The target is the MPN domain of the UPF0758 protein Noc_0236 from Nitrosococcus oceani: VLTDPQTTQRYLVARLRAYPFEVFSCLFLDNRHRVLAFEELFRGTIDGASVHPREVLKRALAHNAAAVILAHNHPSGVAEPSRADECITQRLKEALALVDIRVLDHIIVGDGETLSFAERGLL

The starting binder is a 116-residue nanobody: QLQLVESGGGLVQAGGSLRLSCTASGSTKAMGWFRQGPGKEREFVAVILVRYGETYYVDSVKGRFTISRDNAKNTLYLQMNSLKSEDTAVYYCAAVVDVAYPRKYWGKGTRVTVSS

Predicted starting complex, target first:
């Protein structure tokens, strides 16, 4: 089983780039940031009403995760985050913080480019 | 510094009900309940997101416990119905204020004892 987070993240980015619609996914990590699981959780237009923090929380607890990396694609090819992307990220951080699960990053996948919330100071 | 004060614990017979309260001294982003049974580690029970009111429960209490919040009073509640002896524990209120620099605040706990 592949546990290297950098290799798994590169695979995730390549997979998400190929979708012609938005897919929201989570990479679940242990305390040492080794990969426990990867799941594609929501499909279609991603906004505050379509991403359900309780489902992310449920899946994270089921995997006994200590941290998560969030990722979704923009079929337009433009990796710039929307206000909805920022809002969803904040909501997930709030939900997961109470149970000691850290959101380490949110990656937006465009065409030929990616954006990291952590690198942009958005996290 | 955020203060959390729990109340409502006590002795109750199996099948009975209790309602716990937790009053916060300031604004919170998320609040929840944890519990610690005899000889066990503290475990998650339920959480509510303050902004949207979304809730989540550990499977063992789902359908029996209801978490809620009165925003005007900064008070968190846990309605516990159909209590079982396995629910005997000290119940702790917890809150998160700032997710950019997360720090979890804890109350002192309130004891719930379920007798058969």
């Amino acid at each position: 089983v592949l546990t290297d987070p950098q290799t798994t993240q590169r695979y995730l980015v390549a997979r998400l780039r190929a979708y012609p619609f938005e897919v929201f996914s989570c990479l679940f990590l242990d305390n040492r940031h080794r990969v426990l699981a990867f799941e594609e959780l929501f499909r279609g237009t991603i906004d505050g009403a379509s991403v359900h923090p309780r489902e992310v929380l449920k899946r994270a607890l089921a995997h006994n995760a200590a941290a998560v990396i969030l990722a979704h694609n923009h079929p337009s090819g433009v990796a710039e985050p929307s206000r909805a992307d920022e809002c969803i990220t904040q909501r997930l951080k709030e939900a997961l913080a109470l149970v000691d699960i850290r959101v380490l990053d949110h990656i937006i996948v465009g065409d030929g480019e990616t954006l990291s919330f952590a690198e942009r100071g958005l996290l | 510094q955020l203060q959390l004060v729990e109340s409502g614990g006590g002795l109750v017979q199996a099948g009975g009900s209790l309602r716990l309260s937790c009053t916060a001294s300031g604004s919170t982003k998320a609040m929840g309940w944890f519990r610690q049974g005899p000889g066990k580690e503290r475990e998650f029970v339920a959480v509510i997101l303050v902004r949207y009111g979304e809730t989540y429960y550990v499977d063992s209490v789902k359908g029996r416990f209801t978490i809620s919040r009165d925003n005007a009073k900064n008070t968190l509640y846990l309605q516990m119905n159909s209590l079982k002896s396995e629910d005997t524990a000290v119940y702790y209120c917890a809150a998160v204020v700032d997710v950019a620099y997360p720090r979890k605040y804890w109350g002192k706990g309130t004891r719930v004892t379920v007798s058969s």

The site is mostly helical and comprises two stretches of the target, Pro53 to Leu61 and Cys87 to Asp100. It mixes hydrophobic residues, including Leu57, Leu98 and Val99, with charged ones such as Arg54, Arg91, Glu94 and the loop residue Asp100. Numbering is sequential along each chain and follows no antibody scheme. All structures and effects on binding are computed, and none has been measured.

## Variant 1: position 56

The first edit to the binder is tyrosine 56 to glutamine, replacing a ring that lies against target Arg54, Leu57 and Lys58. Relative to the baseline, the best design so far, it is predicted to be strongly deleterious. No reliable binding mode emerges, possibly because glutamine cannot supply the ring's broad packing surface.

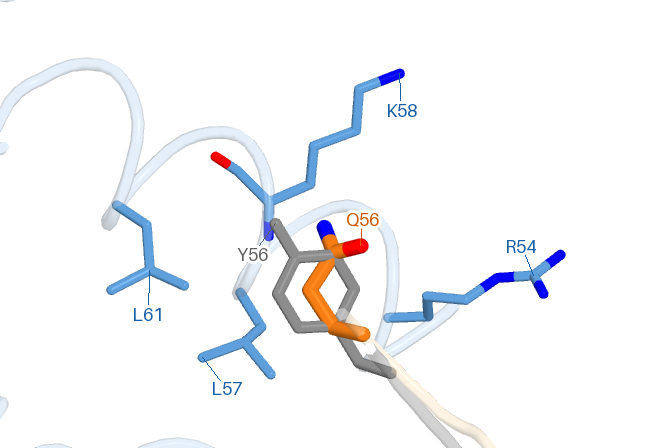
Tyrosine 56 (gray, old) to glutamine (orange, new), with target Arg54, Leu57, Lys58 and Leu61 in blue. Each close-up shows one of several predicted models, with close polar atoms joined by dashes; the description keeps to bonds found in a majority of the models.

## Variant 2: position 104

Lysine 104 to arginine alters a residue that touches target Leu98, hydrogen-bonds to its backbone and forms a salt bridge with target Asp100. The edit is predicted to be beneficial and enters the baseline. Arginine keeps both Leu98 interactions and rests against Asp100, here without a salt bridge. Its flat guanidinium group may fit the end of this helix better.

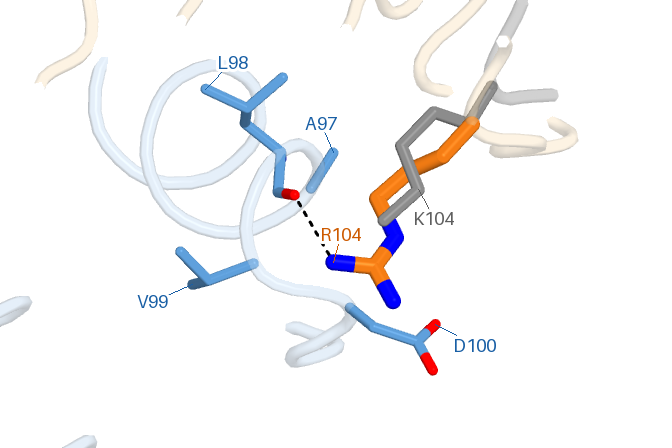
Lysine 104 to arginine, beside target Ala97, Leu98, Val99 and Asp100.

## Variant 3: position 52

Tyrosine 52 to phenylalanine removes the hydroxyl from a ring touching target Arg91. The predicted effect is neutral, so tyrosine stays. Phenylalanine contacts target Gln90, Arg91 and Glu94, which suggests that the ring does the packing and the hydroxyl is dispensable.

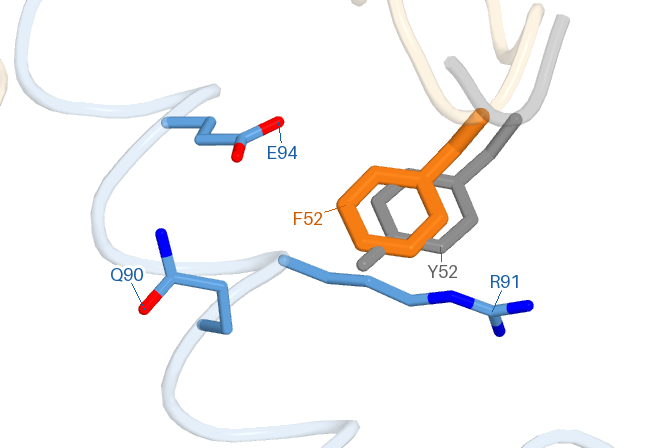
Tyrosine 52 to phenylalanine, with target Gln90, Arg91 and Glu94.

## Variant 4: position 54

Glutamate 54 to aspartate shortens a side chain that forms a salt bridge with target Arg91. This is predicted to be beneficial and is carried forward. The bridge persists, so the contacts alone do not explain the gain, though a shorter acid may lose less flexibility on pairing.

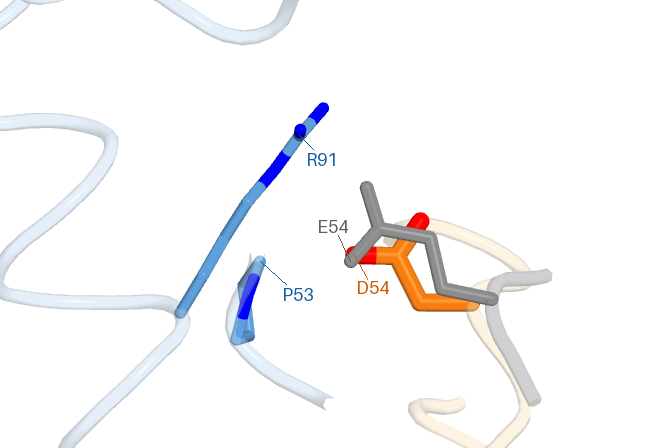
Glutamate 54 to aspartate, near target Pro53 and Arg91.

## Variant 5: positions 29, 54 and 104

This variant combines lysine 29 to tyrosine, aspartate 54 to glutamine and arginine 104 to tyrosine. In the baseline, Lys29 touches target Glu94 and Asp54 pairs with target Arg91, while Arg104 holds target Leu98 and now forms a salt bridge with Asp100. The combination is predicted to be strongly deleterious and yields no dependable complex. Removing two charge pairs is a plausible cause, but the edits cannot be separated.

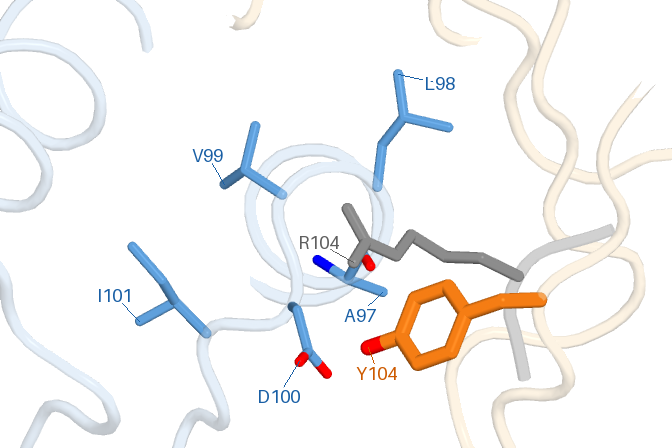
Arginine 104 to tyrosine, overlaid on the baseline pose, with target Ala97 through Ile101.

## Variant 6: positions 32, 47 and 96

The edits are glycine 32 to arginine, valine 47 to threonine and valine 96 to isoleucine. Gly32 grazes target Leu98, both valines pack against it, and Val96 also meets target Ala97. A strongly deleterious effect is predicted, with the binder's placement left uncertain. Added bulk and polarity may together spoil the hydrophobic pocket around Leu98.

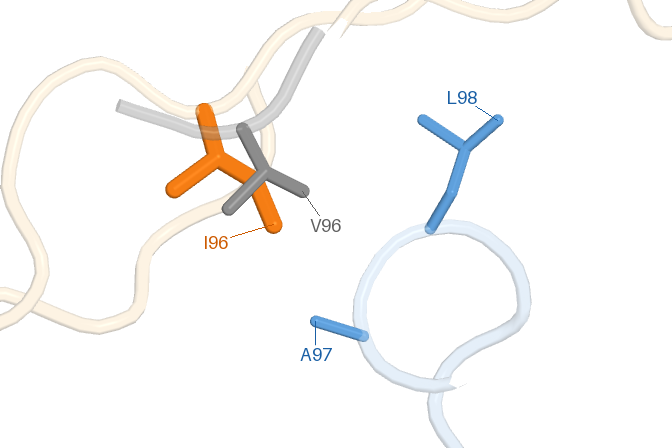
Valine 96 to isoleucine, placed on the baseline pose beside target Ala97 and Leu98.

## Variant 7: positions 29, 52 and 104

Lysine 29 to tyrosine accompanies tyrosine 52 to lysine and arginine 104 to histidine. On the target, the first of these residues touches Glu94, the second now spans Gln90, Arg91 and Glu94, and the third engages Leu98 and Asp100. The set is predicted to be highly deleterious, and no trustworthy arrangement results. Lysine may be repelled by target Arg91 and histidine may lack arginine's reach, though neither is tested alone.

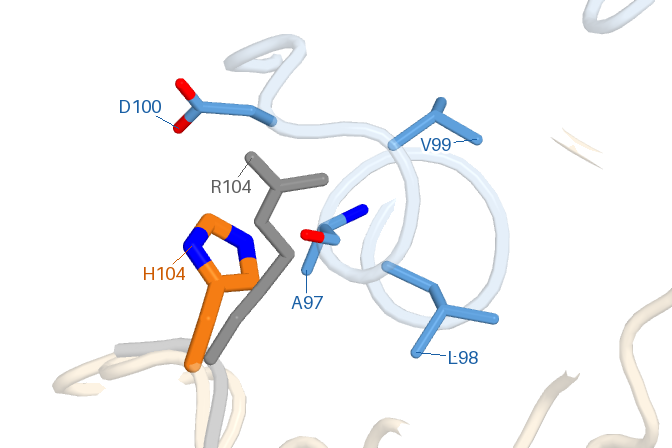
Arginine 104 to histidine, superimposed on the baseline pose, with target Ala97 through Asp100.

## Variant 8: positions 52, 56 and 95

Here the edits are tyrosine 52 to threonine, tyrosine 56 to methionine and alanine 95 to lysine. Tyr52 covers target Gln90, Arg91 and Glu94, and Tyr56 now lies against target Pro53, Arg54, Leu57 and Ala95. The binder's own Ala95 only brushes target Leu98.

The variant is predicted to be strongly deleterious. Threonine retains only Arg91, methionine keeps all the partners of Tyr56, and lysine remains marginal. Lost aromatic surface or the added charge could be responsible; keeping the same neighbors need not mean packing equally well.

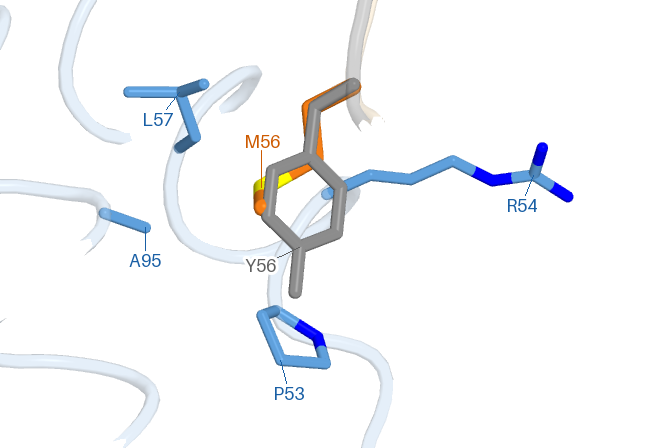
Tyrosine 56 to methionine, among target Pro53, Arg54, Leu57 and Ala95.

## Variant 9: position 54

Aspartate 54 to tryptophan replaces the salt-bridge partner of target Arg91. The prediction is strongly deleterious, and the binder has no well-defined position. The large, neutral indole cannot form the charge pair and may also crowd the site.

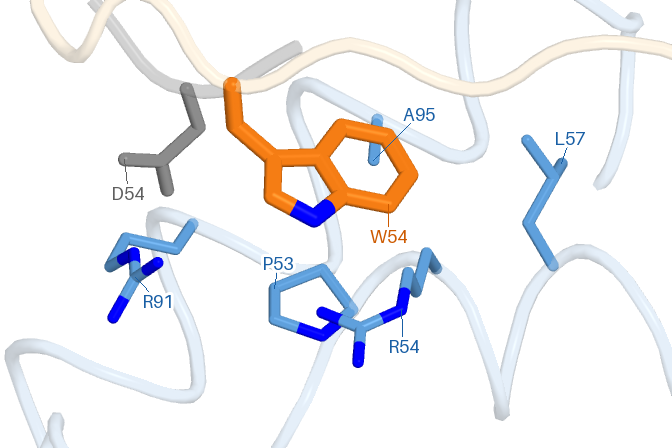
Aspartate 54 to tryptophan, with target Pro53, Arg54, Leu57, Arg91 and Ala95.

## Variant 10: positions 30, 52 and 99

Alanine 30 to proline is combined with tyrosine 52 to phenylalanine and valine 99 to leucine. Ala30 scarcely reaches target Glu94 and Leu98, Tyr52 contacts target Gln90, Arg91 and Glu94, and binder Val99 meets target Lys93 and Glu94. Together the edits are predicted to be beneficial, and all three join the baseline.

Pro30 packs against Glu94 and Leu98, Phe52 keeps Gln90 and Arg91, and Leu99 keeps Glu94. Binder Val50 also gains a backbone hydrogen bond to Glu94. Proline may fill a gap and stiffen its loop, but no single edit can be credited.

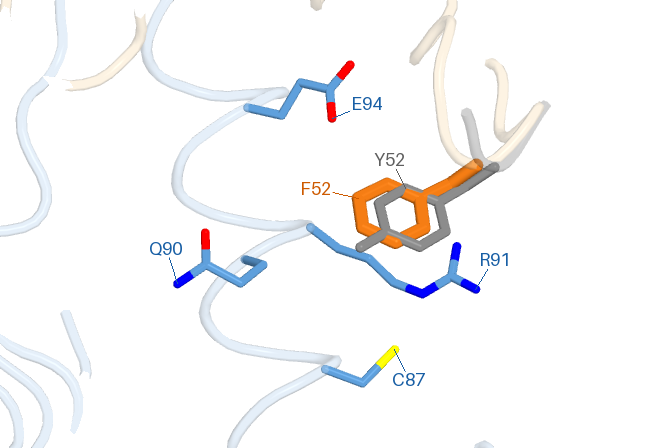
Tyrosine 52 to phenylalanine, near target Cys87, Gln90, Arg91 and Glu94.

## Variant 11: position 54

Aspartate 54 to leucine swaps the acid paired with target Arg91 for a hydrocarbon of similar shape. It is predicted to be highly deleterious. Leucine still touches Arg91, but the salt bridge disappears, as do the Val50 hydrogen bond to target Glu94 and the Tyr56 contact with target Ala95. The charge appears to help seat the surrounding interface.

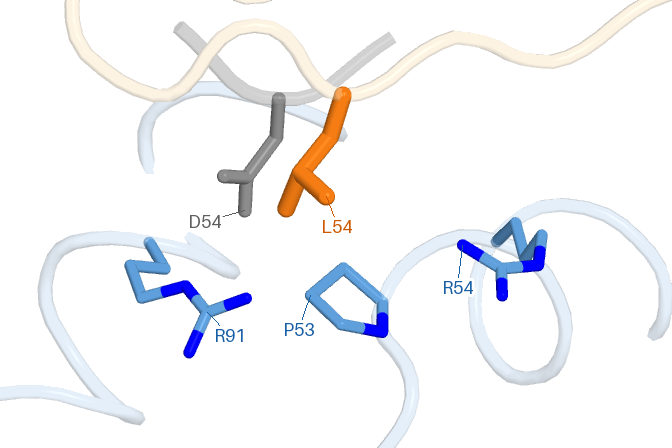
Aspartate 54 to leucine, beside target Pro53, Arg54 and Arg91.

## Variant 12: position 30

Proline 30 to lysine changes a residue resting on target Glu94 and Leu98. The predicted effect is strongly deleterious, with no reliable docked structure. Although lysine could in principle pair with Glu94, this position seems to prefer a compact, nonpolar residue.

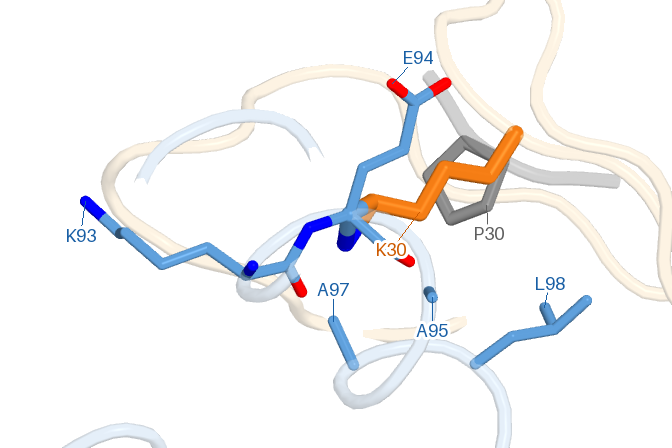
Proline 30 to lysine, with target Lys93, Glu94, Ala95, Ala97 and Leu98.

## Variant 13: positions 49, 51 and 104

This variant carries leucine 49 to lysine, arginine 51 to serine and arginine 104 to lysine. Leu49 sits against target Arg91, Glu94 and Ala95, Arg51 skims Glu94, and Arg104 engages target Leu98 and Asp100. The edits are predicted to be strongly deleterious and leave the binding mode unresolved. Lys104 is compatible with a defined complex in the starting design, so burying a charge at position 49 is a likelier cause, though unproven.

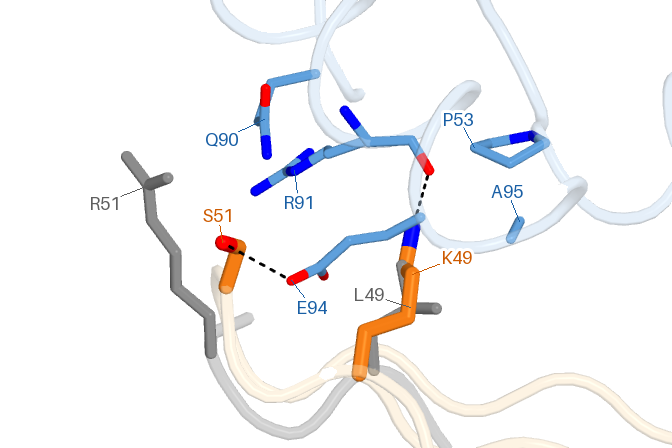
Leucine 49 to lysine and arginine 51 to serine, with target Pro53, Gln90, Arg91, Glu94 and Ala95.

## Variant 14: positions 30, 56 and 104

Proline 30 to glutamine comes with tyrosine 56 to glutamine and arginine 104 to serine. Their respective target partners are Glu94 and Leu98; Pro53, Arg54 and Ala95; and Leu98 and Asp100. A highly deleterious outcome is predicted, without a credible complex. Gln56 alone has a similar effect on the starting design and may suffice here, although the other edits probably also cost packing.

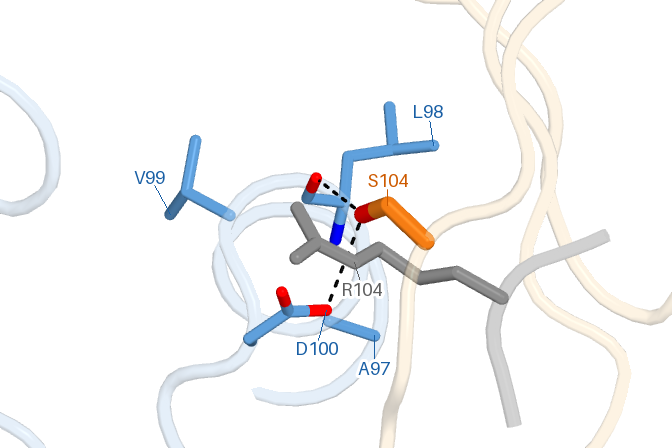
Arginine 104 to serine, next to target Ala97 through Asp100.

## Variant 15: position 96

Valine 96 to glycine removes a side chain touching target Ala97 and Leu98. This is predicted to be strongly deleterious, and the binder cannot be placed with confidence. Glycine probably leaves a cavity beside Leu98 and loosens the binder's backbone.

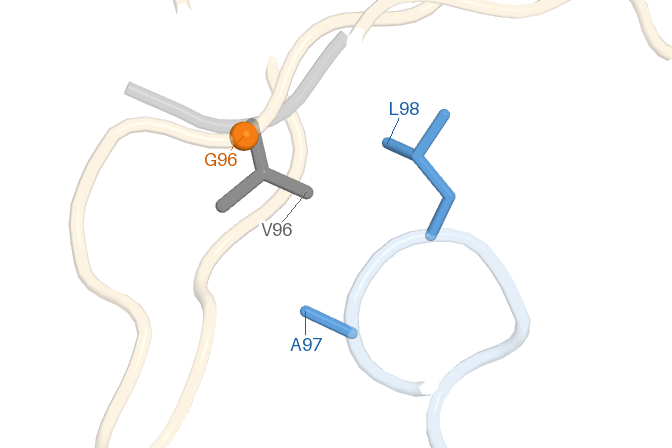
Valine 96 to glycine, with target Ala97 and Leu98.

## Variant 16: position 94

Alanine 94 to phenylalanine enlarges a binder residue in marginal contact with target Leu98. The edit is predicted to be highly deleterious, giving no dependable binding geometry. The ring may occupy space needed by Leu98 or by the binder's own side chains.

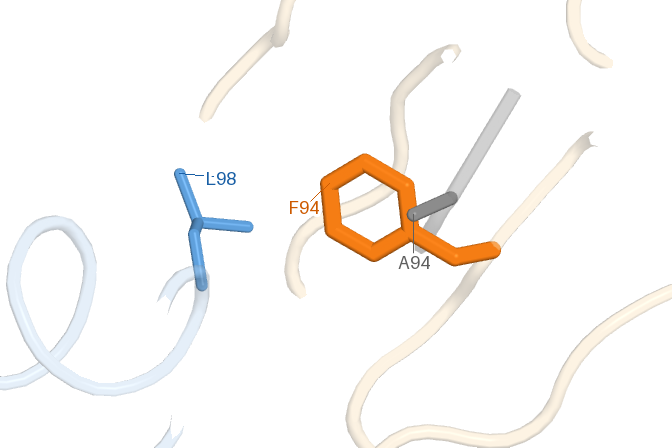
Alanine 94 to phenylalanine, beside target Leu98.

## Variant 17: position 52

Phenylalanine 52 to tyrosine returns a hydroxyl to the ring lying on target Gln90 and Arg91. It is predicted to be neutral, and the baseline keeps phenylalanine. Tyrosine contacts target Arg91 and Glu94, while the hydrogen bond from binder Val50 is lost. That bond therefore seems inessential, and the gain in variant 10 more likely comes from Pro30, Leu99 or both.

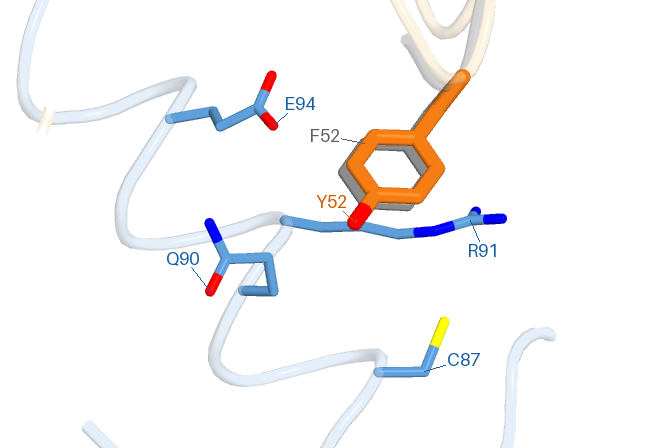
Phenylalanine 52 to tyrosine, with target Cys87, Gln90, Arg91 and Glu94.

## Final design and interface preferences

The best design overall is variant 10: QLQLVESGGGLVQAGGSLRLSCTASGSTKPMGWFRQGPGKEREFVAVILVRFGDTYYVDSVKGRFTISRDNAKNTLYLQMNSLKSEDTAVYYCAAVVDLAYPRRYWGKGTRVTVSS

It carries alanine 30 to proline, tyrosine 52 to phenylalanine, glutamate 54 to aspartate, valine 99 to leucine and lysine 104 to arginine. Together these are predicted to be strongly beneficial relative to the start, and the interface is modelled with confidence.

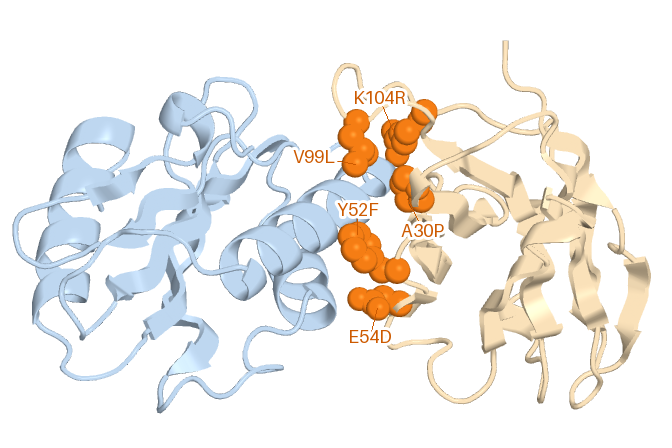
The final complex, with the target pale blue, the binder pale orange and side chains that differ from the start as orange spheres.

The predictions favor a binder that surrounds target Leu98 with closely fitted nonpolar side chains: Pro30, Phe34, Val47 and Val96, with small residues retained at binder positions 32, 94 and 95. Binder Phe44 extends this surface to target Leu57, Leu61 and Val99, and binder Leu49 covers target Arg91, Glu94 and Ala95. Phe34 and Phe44 are never edited, so their roles rest on contacts alone. The same holds for a salt bridge from binder Asp59 to target Lys58 and a possible repulsion between binder Lys62 and target Arg54.

Around this core, the favored binder has aspartate at 54 to pair with target Arg91, tyrosine at 56 against the helix bearing target Arg54, and arginine at 104 to reach Asp100 and the Leu98 backbone on the target. Either phenylalanine or tyrosine serves at 52. The predictions argue against hydrophobic replacements at binder position 54, glutamine at 56, lysine at 30, and edits that hollow out or crowd the pocket for target Leu98.